The binder covers a patch of strands and neighbouring loops on anaphase-promoting complex subunit 10, where nonpolar side chains lie among polar groups and exposed backbone. It is a nanobody (VHH) of 117 residues, numbered sequentially along the chain and not by an antibody scheme. All structures and outcomes described here come from computation, with no experimental measurement.

Target sequence: MSNLHRSTINVINTSRSSSSSSSLMKNNKNHQSTSTTMMHVDQLNSSDEDSTNNNNNGNNDLKRQKSVVREIGSQAVWSLSSCKPGFGVEQLRDNCKDTYWQSDGVQPHLVNIQFRRKTTVCEIKIFADYKLDESYTPNKISVRAGNHFHDLHEVALVELIEPCGWETIPLRDADDHPIRAFLIQIAVLGNHQNGRDTHIRQIKINSPVEDTVLSVKKLPQDFRTIRFWEHTCLR

Starting binder sequence: QLQLVESGGGLVQAGGSLRLSCTASGSYEYIGWFRQGPGKEREFVAYIFASGGNTYYADSVKGRFTISRDNAKNTLYLQMNSLKSEDTAVYYCAAFGTIGGRLKDVWGKGTRVTVSS

Predicted structure:
Amino acid sequence: MSNLHRSTINVINTSRSSSSSSSLMKNNKNHQSTSTTMMHVDQLNSSDEDSTNNNNNGNNDLKRQKSVVREIGSQAVWSLSSCKPGFGVEQLRDNCKDTYWQSDGVQPHLVNIQFRRKTTVCEIKIFADYKLDESYTPNKISVRAGNHFHDLHEVALVELIEPCGWETIPLRDADDHPIRAFLIQIAVLGNHQNGRDTHIRQIKINSPVEDTVLSVKKLPQDFRTIRFWEHTCLR
Amino acid sequence: QLQLVESGGGLVQAGGSLRLSCTASGSYEYIGWFRQGPGKEREFVAYIFASGGNTYYADSVKGRFTISRDNAKNTLYLQMNSLKSEDTAVYYCAAFGTIGGRLKDVWGKGTRVTVSS
Repeated sequence: MSNLHRSTINVINTSRSSSSSSSLMKNNKNHQSTSTTMMHVDQLNSSDEDSTNNNNNGNNDLKRQKSVVREIGSQAVWSLSSCKPGFGVEQLRDNCKDTYWQSDGVQPHLVNIQFRRKTTVCEIKIFADYKLDESYTPNKISVRAGNHFHDLHEVALVELIEPCGWETIPLRDADDHPIRAFLIQIAVLGNHQNGRDTHIRQIKINSPVEDTVLSVKKLPQDFRTIRFWEHTCLR
Repeated sequence: QLQLVESGGGLVQAGGSLRLSCTASGSYEYIGWFRQGPGKEREFVAYIFASGGNTYYADSVKGRFTISRDNAKNTLYLQMNSLKSEDTAVYYCAAFGTIGGRLKDVWGKGTRVTVSS
């Protein structure tokens, strides 16, 4: 954990009682001199430009590297608690770091991500930049997951400390497996400088990818939406 | 502790209108209406976010029902127009989010709506 410096995020809580804490930083900000080749990741996940890995080798931390992830946010229906017109979901998902979602209301600010089927998710990535957004920059984020709005539970609670680019929030259940959920909710609980409204410039939702053959067999047949929640919400 | 109190239920003829109210005693992240018809499971009707006021509706009520809030009174409304017999249900107000320092949901006791054909 100390090896790969991610000073811009503190994990305050996870759904496990495992140690909090890794600042797994996007190390492409300025380490000294260098970049090293990405070891992995060229399989299905093309928009994964979130890090250069300056592992220096020989560190155990690279053993946590997931083999391949796939961005699956396009499989979900996205909704926001509020937004300024023209600064909404499209800006979160357009692969453009110059655009942003801007909330227009009171905290917490919510992003809801509803899949049509129960979906395995191993992490989310959030692009935030304190130098650009100052008091609009989030500093505390709760990630919740469940099957319905009424059974959401917190799976991660993190603090962002002057973020400068991509921040990765792992999503794990009590058994240290990627979570499975129909609904993921990202809640911005607060901003730097006590700002009220928030900016987030991109959000990615990543699923682990198994072998190609296994991935095909893994696709569920059922699709669920807000309607599924109507059907089962009173449990 | 957050409490939700519904009112406004009653008997109404098909094609008529009714407005439900739900007064909350505290804060929430989002709040909505759910209903349970005779012999059916409880189902989502509509919700609204406390921040910014975005709204969402079940397909079965889109265009007929309108959810809104009065922030000064901390009161949620459901305006129900063009009512049909299948809208007959107990309607529940429910609030969601971090309440009292914990992530949870709170439900009202419900108000009955009967649509006569």

In the starting design, which is the first lead, binder Y30, Y47, F96 and W107 gather around the target loop bearing F149 and H150. Binder F49, N54 and Y56 meet the target stretch from S79 to S81, while binder E29, T98 and L103 engage target R144.

## Candidate 1: F96K+T98P

Under F96K+T98P, predicted affinity for the target goes down. In the current lead, binder F96 rests against target F149 and H150, and binder T98 hydrogen-bonds to target R144. Lysine replaces an aromatic ring with a charged chain, and proline removes a hydroxyl and constrains the backbone. Either could be responsible, but the candidate has no reliable pose to show which. Neither mutation is kept.

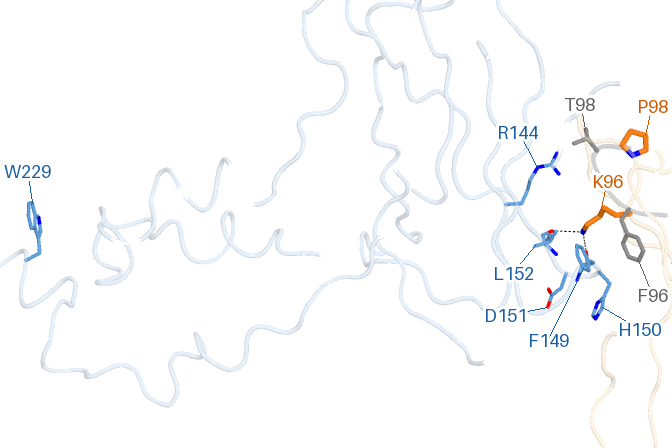
F96K+T98P near target R144, F149 and H150, with old side chains in gray, new ones in orange and target residues in blue. Dashes in these pictures mark polar contacts in a single prediction; a bond that most other predictions lack is treated as absent in the text.

## Candidate 2: E29I+S51Q

With E29I+S51Q, computed affinity is diminished versus the current lead. Binder E29 lies against target P108 and forms a salt bridge with R144, while binder S51 touches target V106 and hydrogen-bonds to its backbone. The new contacts are uncertain, but isoleucine cannot pair with a charge, and glutamine may be too long for the bond that serine makes. The starting design remains the lead.

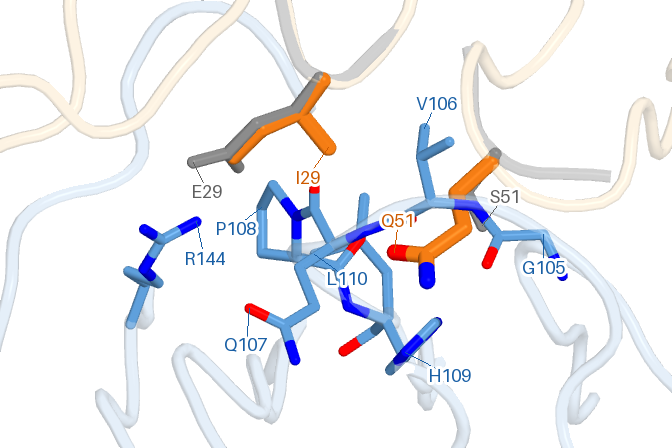
E29I+S51Q laid onto the earlier design's pose, near target V106, P108 and R144.

## Candidate 3: E29L+F96N

Carrying E29L+F96N, the nanobody is predicted to be a weaker binder than the current lead. It cannot be placed on the target with confidence. Leucine lacks the charge that pairs with target R144, and asparagine offers target F149 and H150 much less nonpolar surface than phenylalanine does. Both losses are plausible causes, and the pair is dropped.

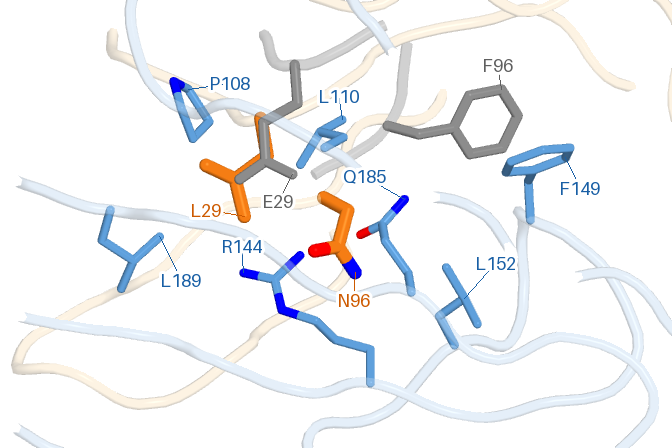
E29L+F96N near target P108, R144 and F149.

## Candidate 4: F96H+D105T

The model suggests that F96H+D105T leaves affinity higher than before. Binder D105 only grazes target H150, whereas T105 hydrogen-bonds to that residue's backbone. The pose shifts, and binder H96 makes only light contact with target F149, H150 and L152. The new backbone bond may outweigh the looser packing at position 96, although the two effects are not separated. This candidate becomes the current lead.

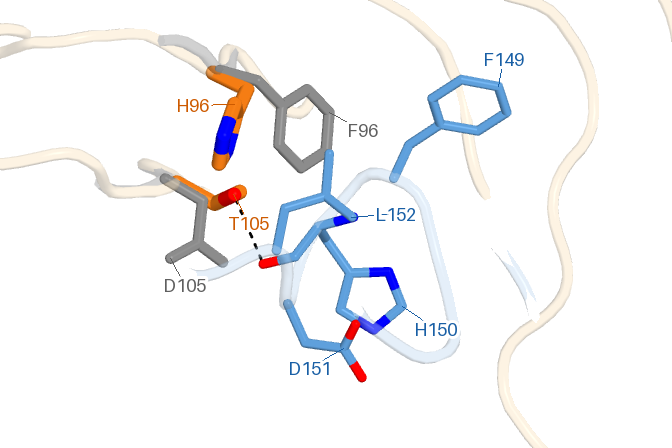
F96H+D105T near target F149, H150 and L152, with the old binder laid onto the new pose.

## Candidate 5: F49K+S51H

One would expect the F49K+S51H variant to bind far more weakly than the current lead. Binder F49 lies against target S81 and L110, and binder S51 bonds to the backbone of target V106. No dependable pose emerges for the variant. A charge beside the leucine may be unfavorable, and histidine may crowd the space that serine fits. The lead is unchanged.

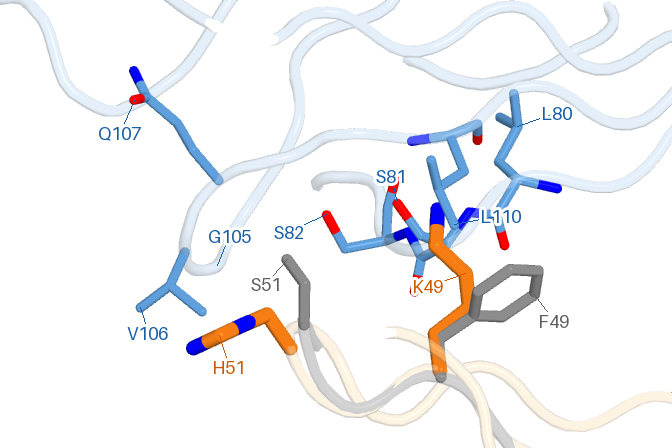
F49K+S51H laid onto the earlier design's pose, near target S81, V106 and L110.

## Candidate 6: G101S+T105N

Under G101S+T105N, modelled affinity falls. Binder G101 has no persistent contact with the target, while T105 holds the backbone of target H150. The new arrangement is unresolved. Asparagine may misplace that hydrogen bond, or serine may restrict a loop shape that glycine allows. Neither mutation goes forward.

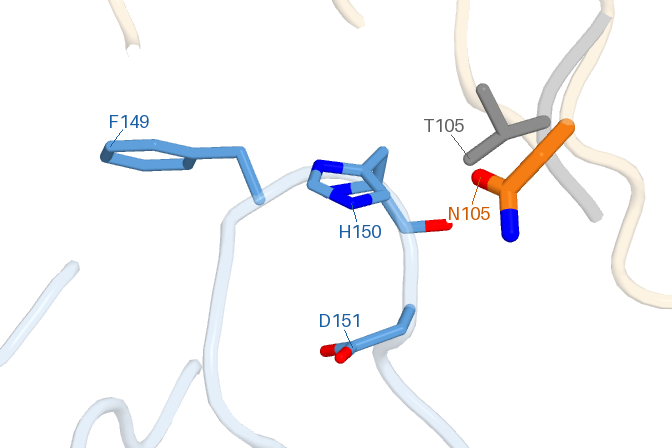
T105N laid onto the earlier design's pose, near target F149, H150 and D151.

## Candidate 7: F49Y+T105S

With F49Y+T105S, predicted affinity stays at about the level of the current lead. Binder Y49 keeps the contacts with target S81 and L110 and adds a hydrogen bond to N112. Binder S105 preserves the bond to the backbone of target H150, suggesting that a small hydroxyl side chain is enough to make it. The pose shifts, and binder H96 settles against target H150. The added contacts bring no clear gain, and the current lead stays.

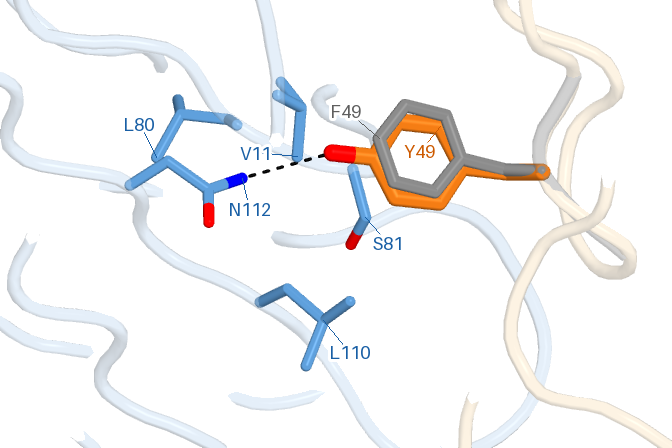
F49Y near target S81, L110 and N112, with the old binder laid onto the new pose.

## Candidate 8: Y30I+N54S

Carrying Y30I+N54S, the nanobody is predicted to be a far stronger binder than the current lead. Binder Y30 contacts target L110 and F149 and bonds to the F149 backbone, whereas I30 keeps only the packing against F149. Binder S54 retains the bond that N54 makes to the backbone of target L80.

The pose shifts, bringing binder F34 against target F149 and binder F44 against target H148 and F149, while binder S51 loses its hold on target V106. The smaller side chains may let the nanobody enclose target F149 more fully, though neither mutation can be credited alone. Both enter the new lead.

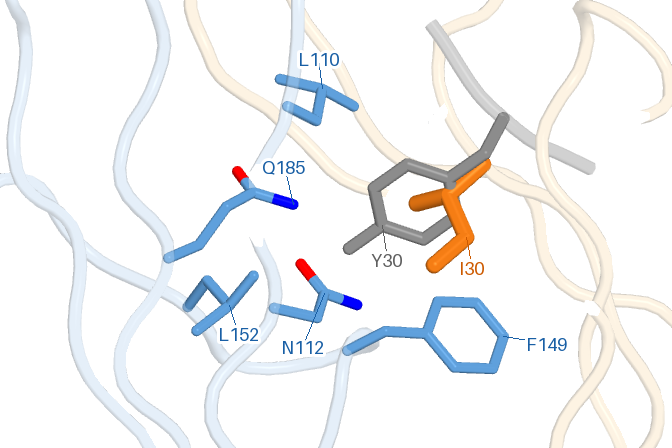
Y30I near target L110, F149 and L152.

## Candidate 9: F49S+A94I

The model suggests that F49S+A94I leaves affinity far lower than before. In the current lead, binder F49 spans target S79, L80, S81, L110 and N112, and binder A94 sits against target F149. The candidate has no trustworthy pose, but serine is probably too small to cover the strand surface, and isoleucine may crowd target F149. The pair is discarded.

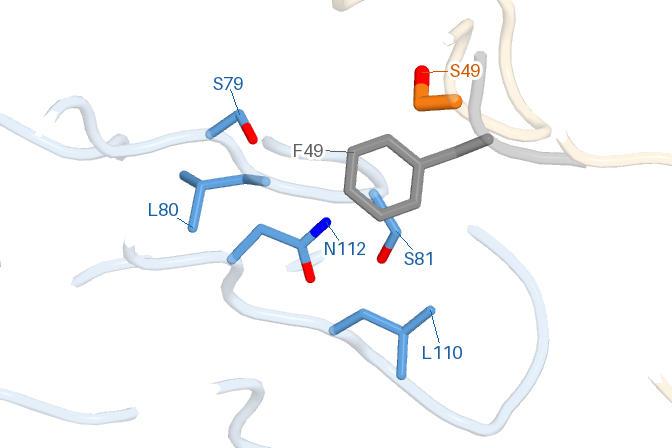
F49S laid onto the earlier design's pose, near target S79, L80, S81, L110 and N112.

## Candidate 10: G32L+F49Q

The G32L+F49Q variant is expected to bind much more weakly than the current lead. Binder G32 just reaches target F149, so there may be little room for leucine. Glutamine at binder position 49 replaces the flat ring on the target strands with a flexible polar chain. Both explanations are tentative because the new contacts cannot be assigned. The current lead stands.

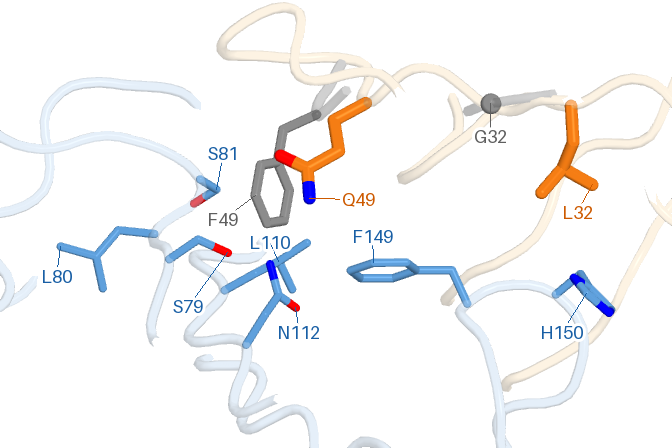
G32L+F49Q near target S81, L110, N112 and F149.

## Candidate 11: S54T+Y56A

Under S54T+Y56A, predicted affinity goes up. Binder T54 keeps the bond to the backbone of target L80. Binder Y56 rests on target V77 and Q114, while A56 makes no lasting contact. Nearby, binder S51 moves its hydrogen bond from the backbone of target S81 back to that of V106. Removing the tyrosine or adding threonine's methyl group may help this binder loop settle, but the contacts do not clearly explain the gain. This candidate becomes the current lead.

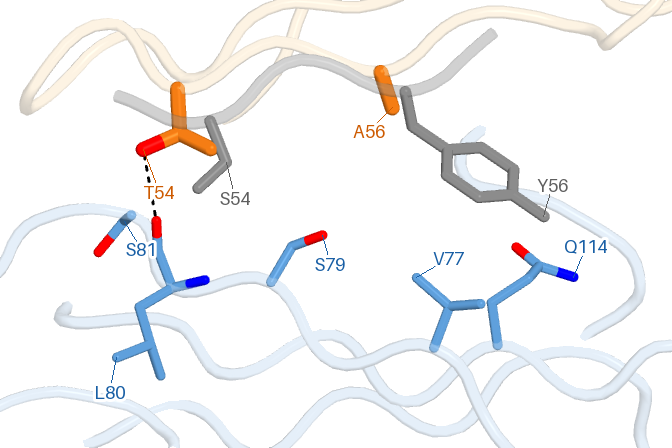
S54T+Y56A near target V77, L80, S81 and Q114.

## Candidate 12: Y47S+L103Y

With Y47S+L103Y, computed affinity is greatly diminished versus the current lead. Binder Y47 hydrogen-bonds to target N112 and lies against F149, and binder L103 fits against target R144, H153 and E154. The variant's placement is uncertain. Serine is probably too short to bridge the tyrosine's partners, and a ring at position 103 may fit less well than leucine. Neither mutation is retained.

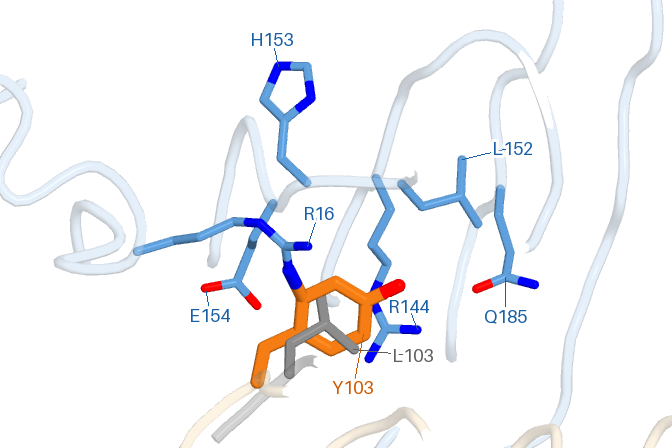
L103Y near target R144, H153 and E154.

## Candidate 13: I30V+F49Y

Carrying I30V+F49Y, the nanobody is predicted to be a far weaker binder than the current lead. Binder V30 still touches target F149, and binder Y49 keeps most of the strand packing while adding hydrogen bonds to target S79 and N112. Elsewhere, binder F44 leaves target F149, and binder S51 and H96 lose their bonds to the backbones of target V106 and L152, respectively.

F49Y is tolerated in candidate 7, but with a different partner mutation and pose. Here the shorter valine, the added hydroxyl or both may disturb the wider fit. The lead does not change.

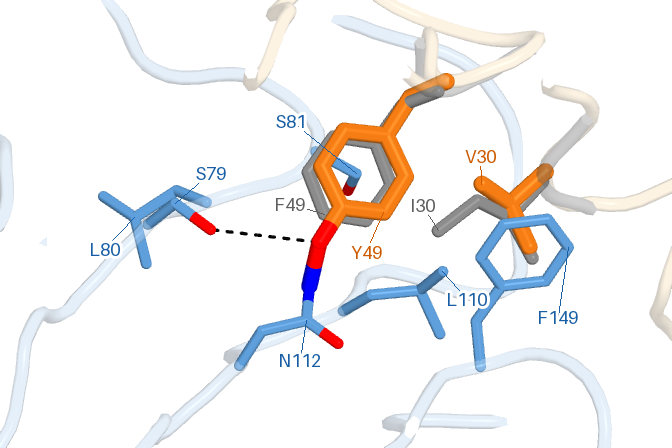
I30V+F49Y near target S79, L110, N112 and F149.

## Candidate 14: Y47K+G52A

The model suggests that Y47K+G52A leaves affinity much lower than before. Lysine lacks the ring and hydroxyl with which binder Y47 meets target F149 and N112. Binder G52 skims target S81 and S82, where even a methyl group might crowd the surface or alter the binder loop. Without a reliable pose the cause remains open, and the pair is set aside.

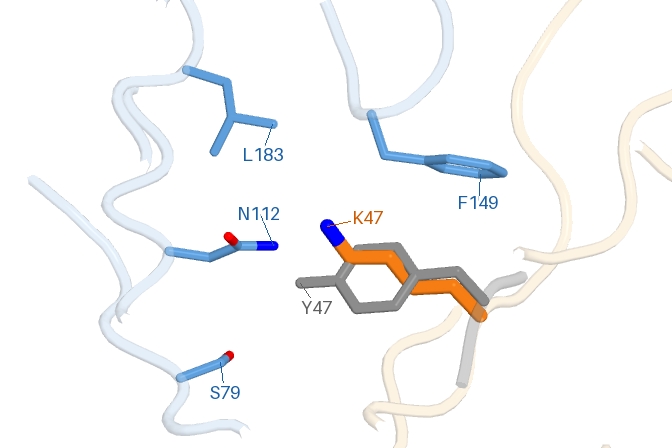
Y47K laid onto the earlier design's pose, near target N112 and F149.

## Candidate 15: E29F+G32L

One would expect the E29F+G32L variant to bind far less tightly than the current lead. Phenylalanine cannot form the salt bridge to target R144, and leucine again adds bulk beside target F149. The new contacts are undetermined. The result agrees with earlier losses involving these binder positions, though neither is ever changed alone. The current lead is kept.

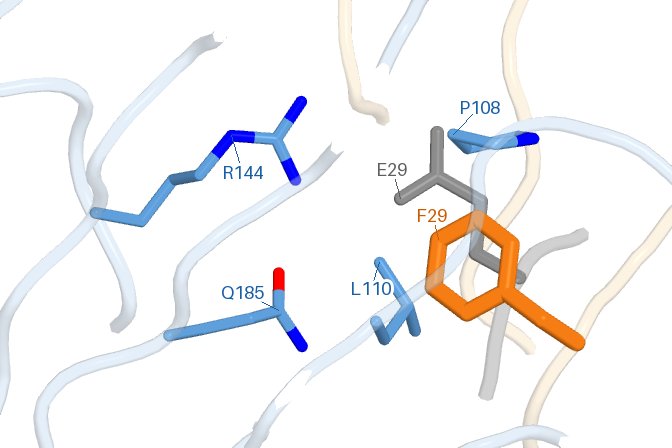
E29F near target P108, L110 and R144.

## Candidate 16: A56Y+H96K

Under A56Y+H96K, predicted affinity drops sharply. In the current lead, binder A56 has no stable target contact, while H96 rests against target F149 and L152 and bonds to the L152 backbone. The candidate yields no convincing pose. Since earlier leads tolerate Y56 and lysine at position 96 also accompanies the loss in candidate 1, H96K is the likelier cause, but it is not isolated. Both mutations are dropped.

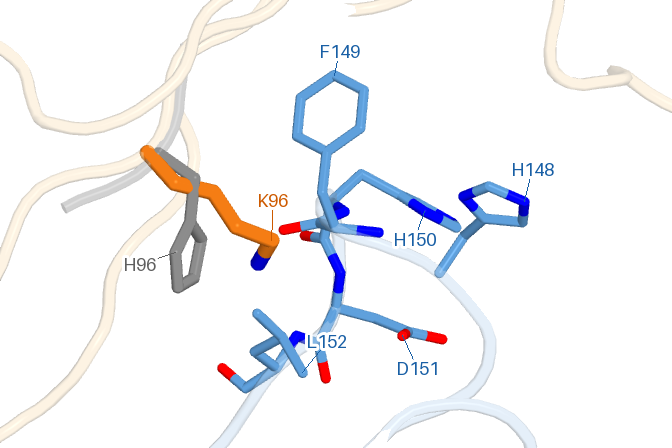
H96K laid onto the earlier design's pose, near target F149, H150 and L152.

## Final design and target preferences

The best design is candidate 11, which carries Y30I+N54T+Y56A+F96H+D105T relative to the start. It is predicted to bind far more strongly than the starting design, and its interface is modelled with confidence.

Final binder sequence: QLQLVESGGGLVQAGGSLRLSCTASGSYEIIGWFRQGPGKEREFVAYIFASGGTTAYADSVKGRFTISRDNAKNTLYLQMNSLKSEDTAVYYCAAHGTIGGRLKTVWGKGTRVTVSS

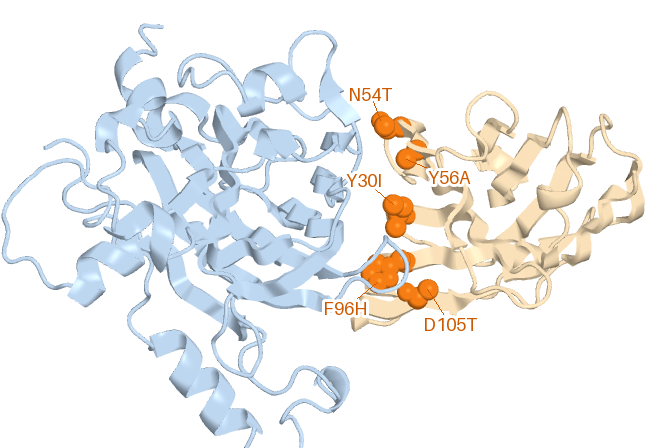
The whole final complex, with the target in pale blue, the binder in pale orange and side chains that differ from the start as orange spheres.

The predictions favor a largely nonpolar and aromatic enclosure for target F149, formed by binder I30, F34, F44, Y47, A94 and H96, with W107 against target H150. On the target strands, they favor phenylalanine at binder position 49 and the hydrogen bond from binder Y47 to target N112. Target R144 is served by an acidic side chain at binder position 29 and leucine at 103. Small hydroxyl side chains suit the exposed backbone, with binder S51, T54 and T105 bonding to target V106, L80 and H150, respectively. Binder position 56 needs no large side chain.

Because the mutations come in pairs, the cautions for individual binder positions are inferences. The predictions disfavor removing the charge at 29, adding bulk at 32, 51 or 94, placing lysine at 47, 49 or 96, and exchanging the rings at those last positions for small or flexible polar groups. They also disfavor gaining local hydrogen bonds at the expense of the packing around target F149 and the bonds to the target backbone.